Interviewer: The target is an archaeal MoaD/ThiS family protein: MESIRITFKNPRRGEPITVEVGRNSKLEEAIRKAGYLPGGVVVLKGSRPVPHVERVEEGEYTLIEVASGG

The starting design is a 94-residue minibinder: SKAIIERNAAFLLSEPPELFRNLVLGKHGDEPKIVFAAMFGLSPDSPAFKKVLKKGRKAARKVAKRKKKGESKEEQKEAIREFLADAREIVENQ

Here is the predicted structure of the unmutated complex.
């Protein structure tokens, strides 16, 4: 129903990717919408790694690719 | 610093074991190595991190082997827990 905007900055890619998910969505859903597999990335809020099952917060995350699929 | 390491250990154990494998064995630039080192409060160029990474690679191979044998995610994570014990010791003794 209510949606929020999540921006992923990937230092290996040029442009950030913004996706929309439900306010109560898990980070995993946002990662998949951005075109990544959760097992292939580490996502940071600031310097803190964020578990993919954690509820996503509106704003910006850093996405670090750790596998070829990502 | 000890609280930060424990928070990051819990992160590694809460994620699928595939994430640990990919993080440790990553081939795609320096960012995964920098992030992994930072989880233990280490510079990626430090001798302590080189020891941690060596233990991590051994653990990652065990995770892969256990997965191939059809072991559960919890059984795969035993290798990660063993690694974390080694990593804590390395950090404490640096």
């Amino acid at each position: 129903m209510e949606s929020i905007r999540i921006t992923f900055k990937n230092p290996r890619r040029g442009e950030p990717i913004t996706v929309e998910v439900g306010r109560n969505s898990k980070l995993e859903e946002a990662i998949r919408k951005a075109g990544y597999l959760p097992g292939g990335v580490v996502v940071l809020k600031g310097s803190r790694p964020v578990p993919h099952v954690e509820r996503v917060e509106e704003g910006e995350y850093t996405l670090i690719e750790v596998a070829s699929g990502g | 610093s000890k609280a930060i390491i424990e928070r990051n250990a819990a992160f590694l154990l809460s994620e699928p074991p595939e994430l640990f494998r990919n993080l440790v064995l990553g081939k795609h630039g320096d960012e995964p190595k920098i992030v992994f080192a930072a989880m233990f409060g280490l510079s990626p160029d430090s001798p302590a991190f080189k020891k941690v990474l060596k233990k991590g690679r051994k653990a990652a191979r065990k995770v892969a082997k256990r997965k191939k044998k059809g072991e559960s995610k919890e059984e795969q994570k035993e290798a990660i827990r063993e690694f974390l014990a080694d990593a804590r010791e390395i950090v404490e003794n640096q």

How does it sit?

Designer: Every structure and binding change here is a computational prediction, not an observation. The binder's F11, E15 and M39 lie along the target's P49–H52 loop, while its L19 rests on target V42. Binder E31, P32 and V35 gather around target I64, and binder N22 and H28 meet the target's V66–S68 loop. Each step mutates the incumbent, the best design so far.

Interviewer: F11, in the binder's first helix, lies against target P49, V50 and P51. Does F11L leave binding unchanged?

Designer: No, predicted binding goes down. Leucine reaches the same residues, and binder L19 gains target G39, but binder V35 loses target I64. The broad aromatic ring probably covers this proline-rich patch better.

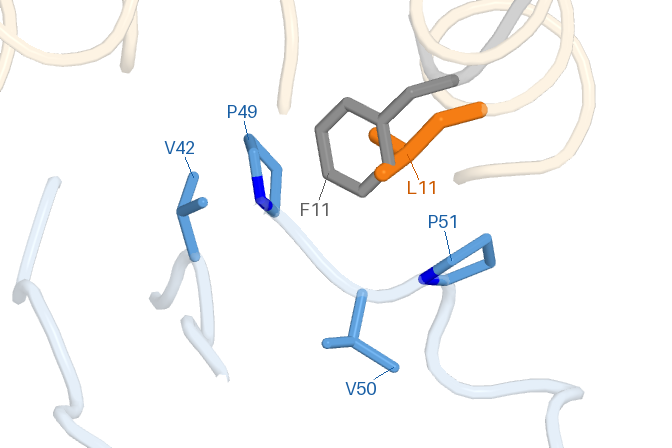
F11L beside target V42, P49, V50 and P51, with the old side chain gray, the new one orange and target residues blue. Here and below, any dashes link polar atoms that lie close in one sampled model; the text goes by what most predictions agree on, which may be fewer bonds.

Interviewer: F11K changes that same ring, and V35G removes the third-helix side chain touching target I64. Do they make the binder stick better?

Designer: No, they make predicted binding far worse. No reliable pose emerges. A charge on a nonpolar patch and a glycine in a helix could both be costly.

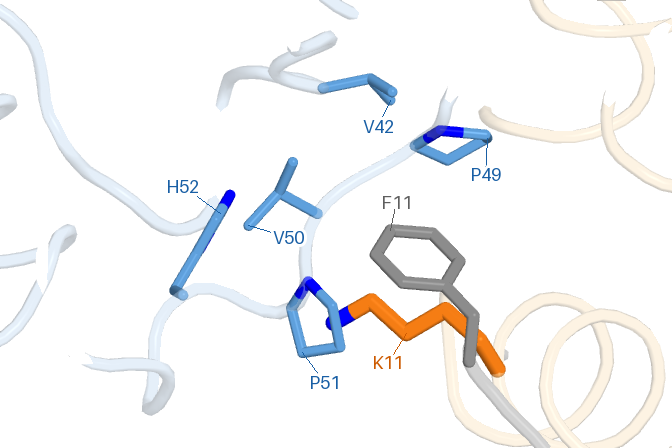
F11K beside target V42 and P49–H52.

Interviewer: Binder M39, in the third helix, touches target P49. With M39Q, does the binder hold on any differently?

Designer: Yes, it is predicted to lose much of its hold. Its placement becomes uncertain. Glutamine is similar in length but polar, which suggests that P49 needs a nonpolar partner.

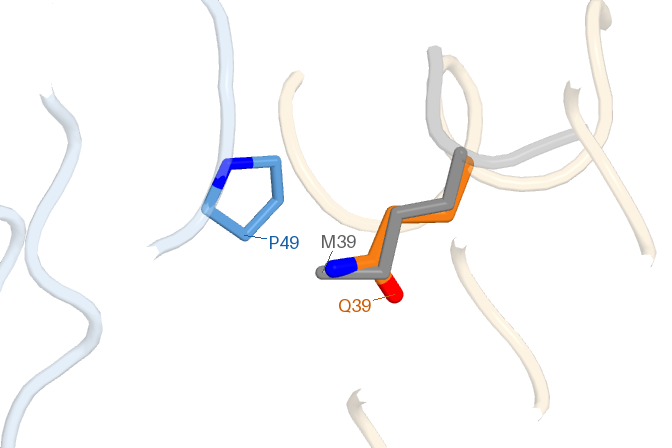
M39Q beside target P49.

Interviewer: The binder's loop residue E15 touches target P51 and H52 and hydrogen-bonds to the H52 backbone, while its E31 meets target I64. Do E15D and E31L leave binding unchanged?

Designer: No, computed binding falls. There is no dependable pose to inspect. Aspartate may be too short for that hydrogen bond, but this step cannot separate the mutations.

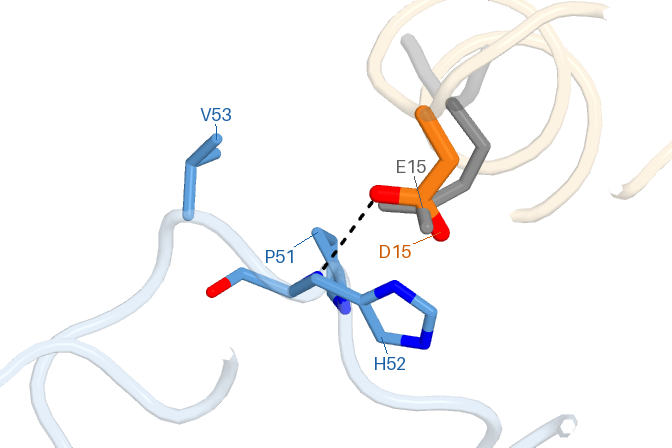
E15D beside target P51, H52 and V53.

Interviewer: In the binder's third helix, E31 and P32 both touch target I64, and P32 also meets V66. Do E31N and P32F improve binding?

Designer: No, predicted binding is far worse. The binder has no clear placement. Phenylalanine might crowd the space that compact proline occupies, though asparagine could contribute too.

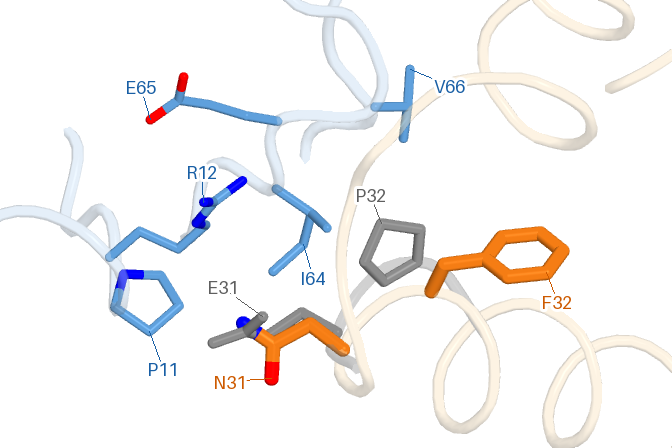
E31N and P32F laid onto the incumbent's pose, near target P11, R12, I64 and V66.

Interviewer: If we swap in E31D and P32Q at those same positions by target I64 and V66, does the hold change?

Designer: Yes, the modelled hold weakens. D31 forms a salt bridge with target R12, Q32 keeps V66, and binder H28 gains target E65. However, both mutated residues leave I64, and that lost packing may outweigh the gains.

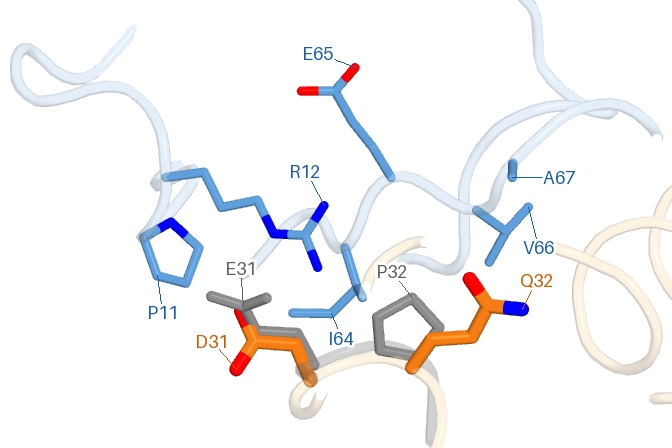
E31D and P32Q near target R12, I64, E65 and V66.

Interviewer: Binder F11 covers target P49–P51. N22, in the binder's second helix, touches target V66 and A67 and hydrogen-bonds to the G39 backbone. Do F11G and N22G leave binding as it is?

Designer: No, predicted binding drops steeply. No trustworthy pose remains. Glycine strips away both side chains and may also loosen both helices.

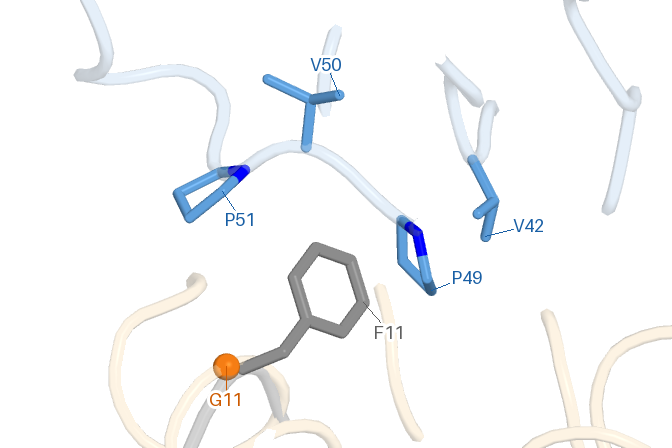
F11G laid onto the incumbent's pose, beside target V42 and P49–P51.

Interviewer: Binder E15 sits on target P51 and H52. The binder's loop residue H28 touches target A67 and S68, with backbone-mediated hydrogen bonds to R12 and S68. Do E15Q and H28M make it stick better?

Designer: Yes, they improve predicted binding, and this becomes the incumbent. Q15 keeps the old contacts and adds a hydrogen bond to H52. M28 trades histidine's hydrogen bonds for packing along target R12, E65, V66 and A67, while binder E31 leaves I64. Either the amide's extra bond or methionine's flexible, nonpolar reach could explain the gain.

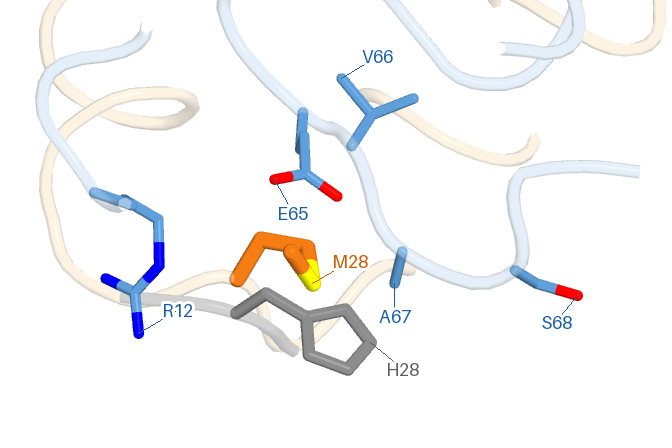
H28M beside target R12 and E65–S68.

Interviewer: Binder R7, in the first helix, leans on target R48. Binder N22 now bonds to the backbones of target G39 and S68, still touching V66 and A67. Do R7K and N22V alter the hold?

Designer: Yes, the expected hold is far weaker. The pose is unresolved. Valine's side chain cannot make those hydrogen bonds, a plausible cause, though lysine may share the blame.

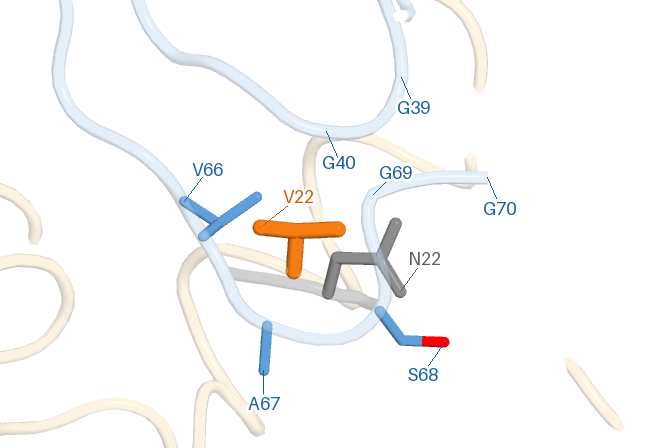
N22V laid onto the incumbent's pose, near target G39, V66, A67 and S68.

Interviewer: Binder M28 lies along target R12, E65, V66 and A67. Does M28E leave binding unchanged?

Designer: Yes, predicted binding is about the same, so the incumbent keeps M28. Glutamate packs along E65–S68, hydrogen-bonds with R12 and S68, and forms a salt bridge with R12. Binder E31 also regains target I64. Repulsion from the nearby E65 may cancel these gains.

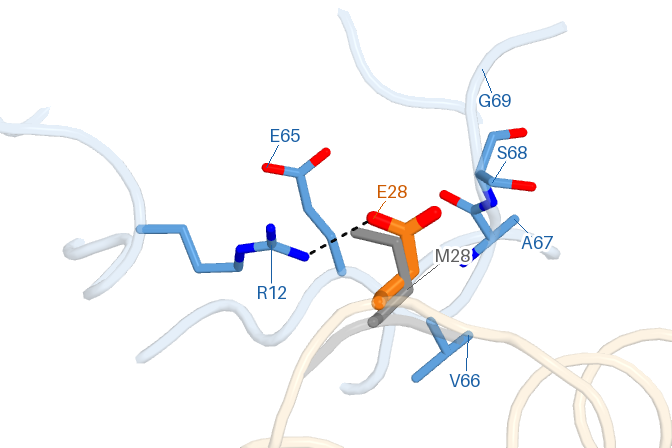
M28E beside target R12 and E65–S68.

Interviewer: Binder L19, in the second helix, rests on target V41 and V42, and the binder's loop residue G29 grazes target R12. Do L19E and G29D help it stick?

Designer: No, computed binding is much worse. No convincing pose is available. Burying a charge against valines is a likely penalty, but replacing glycine could also strain the loop.

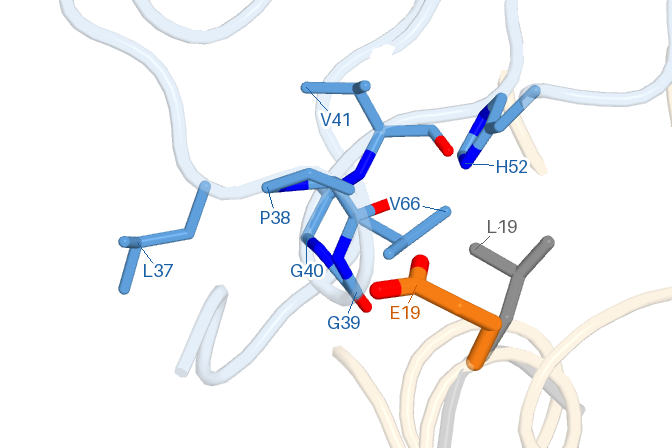
L19E laid onto the incumbent's pose, near target G39, G40 and V41.

Interviewer: Binder N22 links the target's G39 and S68 backbones and touches V66 and A67. With N22S alone, is the hold any different?

Designer: Yes, the binder is predicted to lose hold. Serine keeps only the V66 contact. It seems too short to bridge the backbones, so polarity alone is not enough.

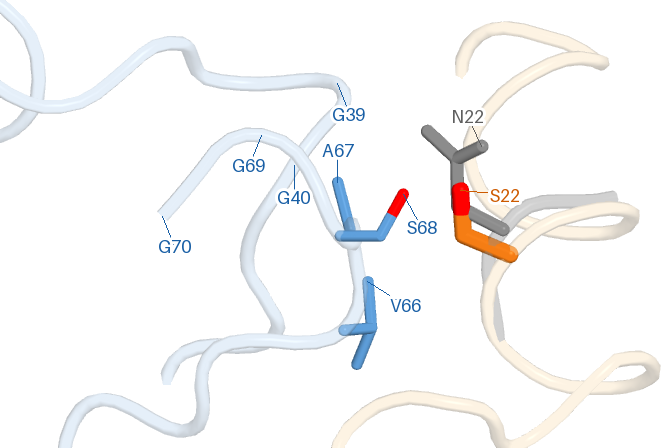
N22S near target G39, V66, A67 and S68.

Interviewer: Binder R7 rests against target R48. Does R7H leave binding unchanged?

Designer: No, modelled binding goes down. Histidine still touches R48, so the local contact doesn't explain it. Elsewhere, binder M28 loses target E65, V66 and A67, perhaps reflecting a shift in how the binder sits.

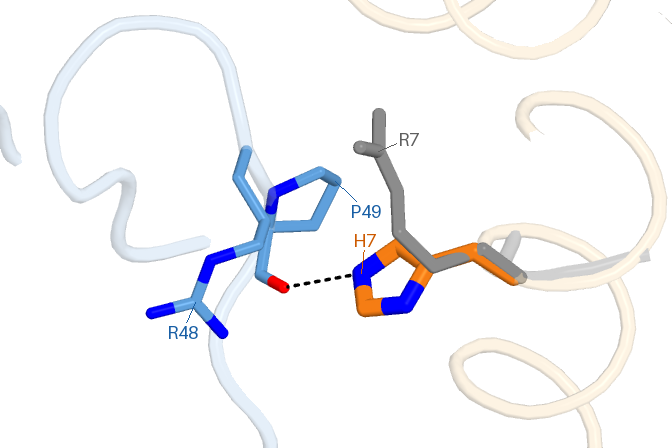
R7H beside target R48 and P49.

Interviewer: N22V replaces the binder's link to target G39 and S68, and M28K changes the side chain along target R12 and E65–A67. Do they improve binding?

Designer: No, they make predicted binding worse. V22 touches only V66, and binder L23 loses that same target residue. K28 forms a salt bridge with E65 but sits near the positive R12. Lost hydrogen bonds, reduced packing and repulsion could all contribute.

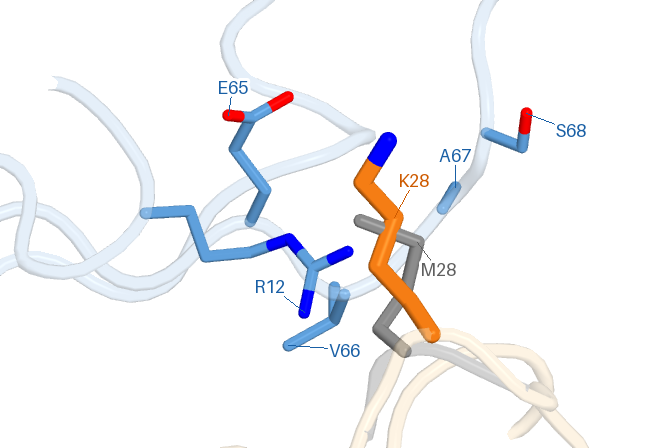
M28K beside target R12 and E65–S68.

Interviewer: In the incumbent, binder E31 touches target P11. If we swap in E31Y, does the binder hold on differently?

Designer: Yes, its predicted hold weakens. Tyrosine reaches both P11 and I64, but binder M28 loses target E65. The bulky ring may disturb the neighbouring packing.

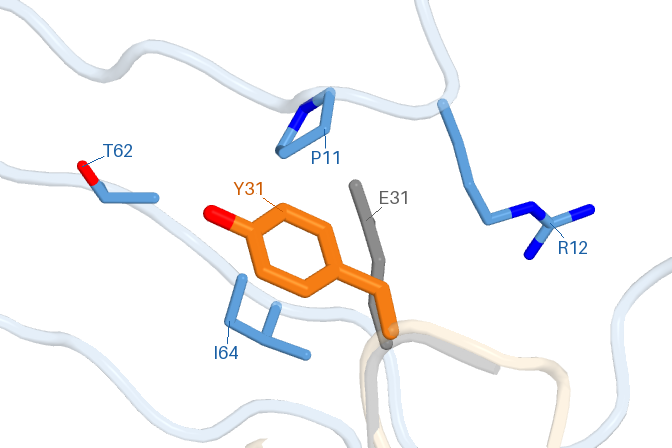
E31Y beside target P11, R12, T62 and I64.

Interviewer: Starting again from binder E31 against target P11, does E31L leave binding unchanged?

Designer: No, predicted binding goes up, and L31 joins the incumbent. Leucine touches P11 and I64, while binder M28 keeps its contacts and adds target S68. A medium-sized nonpolar side chain seems to fit without disturbing its neighbours. That casts suspicion on E15D in the earlier pairing with E31L, although the surrounding design differs.

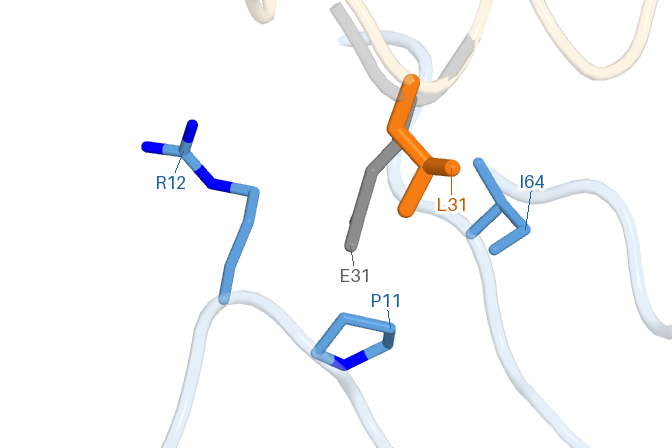
E31L beside target P11, R12 and I64.

Interviewer: Which design is best overall?

Designer: The one carrying E15Q, H28M and E31L: SKAIIERNAAFLLSQPPELFRNLVLGKMGDLPKIVFAAMFGLSPDSPAFKKVLKKGRKAARKVAKRKKKGESKEEQKEAIREFLADAREIVENQ

It is predicted to bind far better than the starting design, and its interface is modelled with confidence.

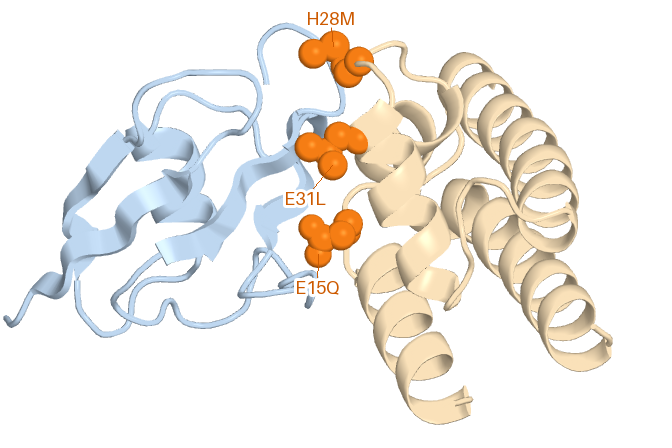
The final complex, with the target pale blue, the binder pale orange, and the E15Q, H28M and E31L side chains as orange spheres.

Interviewer: What does this target want from a binder?

Designer: The predictions favor nonpolar cover for its prolines, valines and isoleucine. That means the binder's aromatic F11 on target P49–P51, its M39 on P49, and its L31 on P11 and I64. They also favor keeping binder L19, P32 and V35 against target V42, V66 and I64 respectively, though that evidence comes only from paired mutations.

Alongside this packing, they favor amides that reach their partners: binder N22 to the target's G39 backbone and, less certainly, binder Q15 to target H52. Binder position 7 does better with arginine than histidine. Position 28 accepts methionine or glutamate, both of which lie along target E65–A67.

The predictions argue against shrinking binder F11 or N22, making M39 polar, or placing tyrosine at position 31. They also suggest caution about putting charges or glycines on the nonpolar patches, or giving up packing for a salt bridge to target R12 or E65.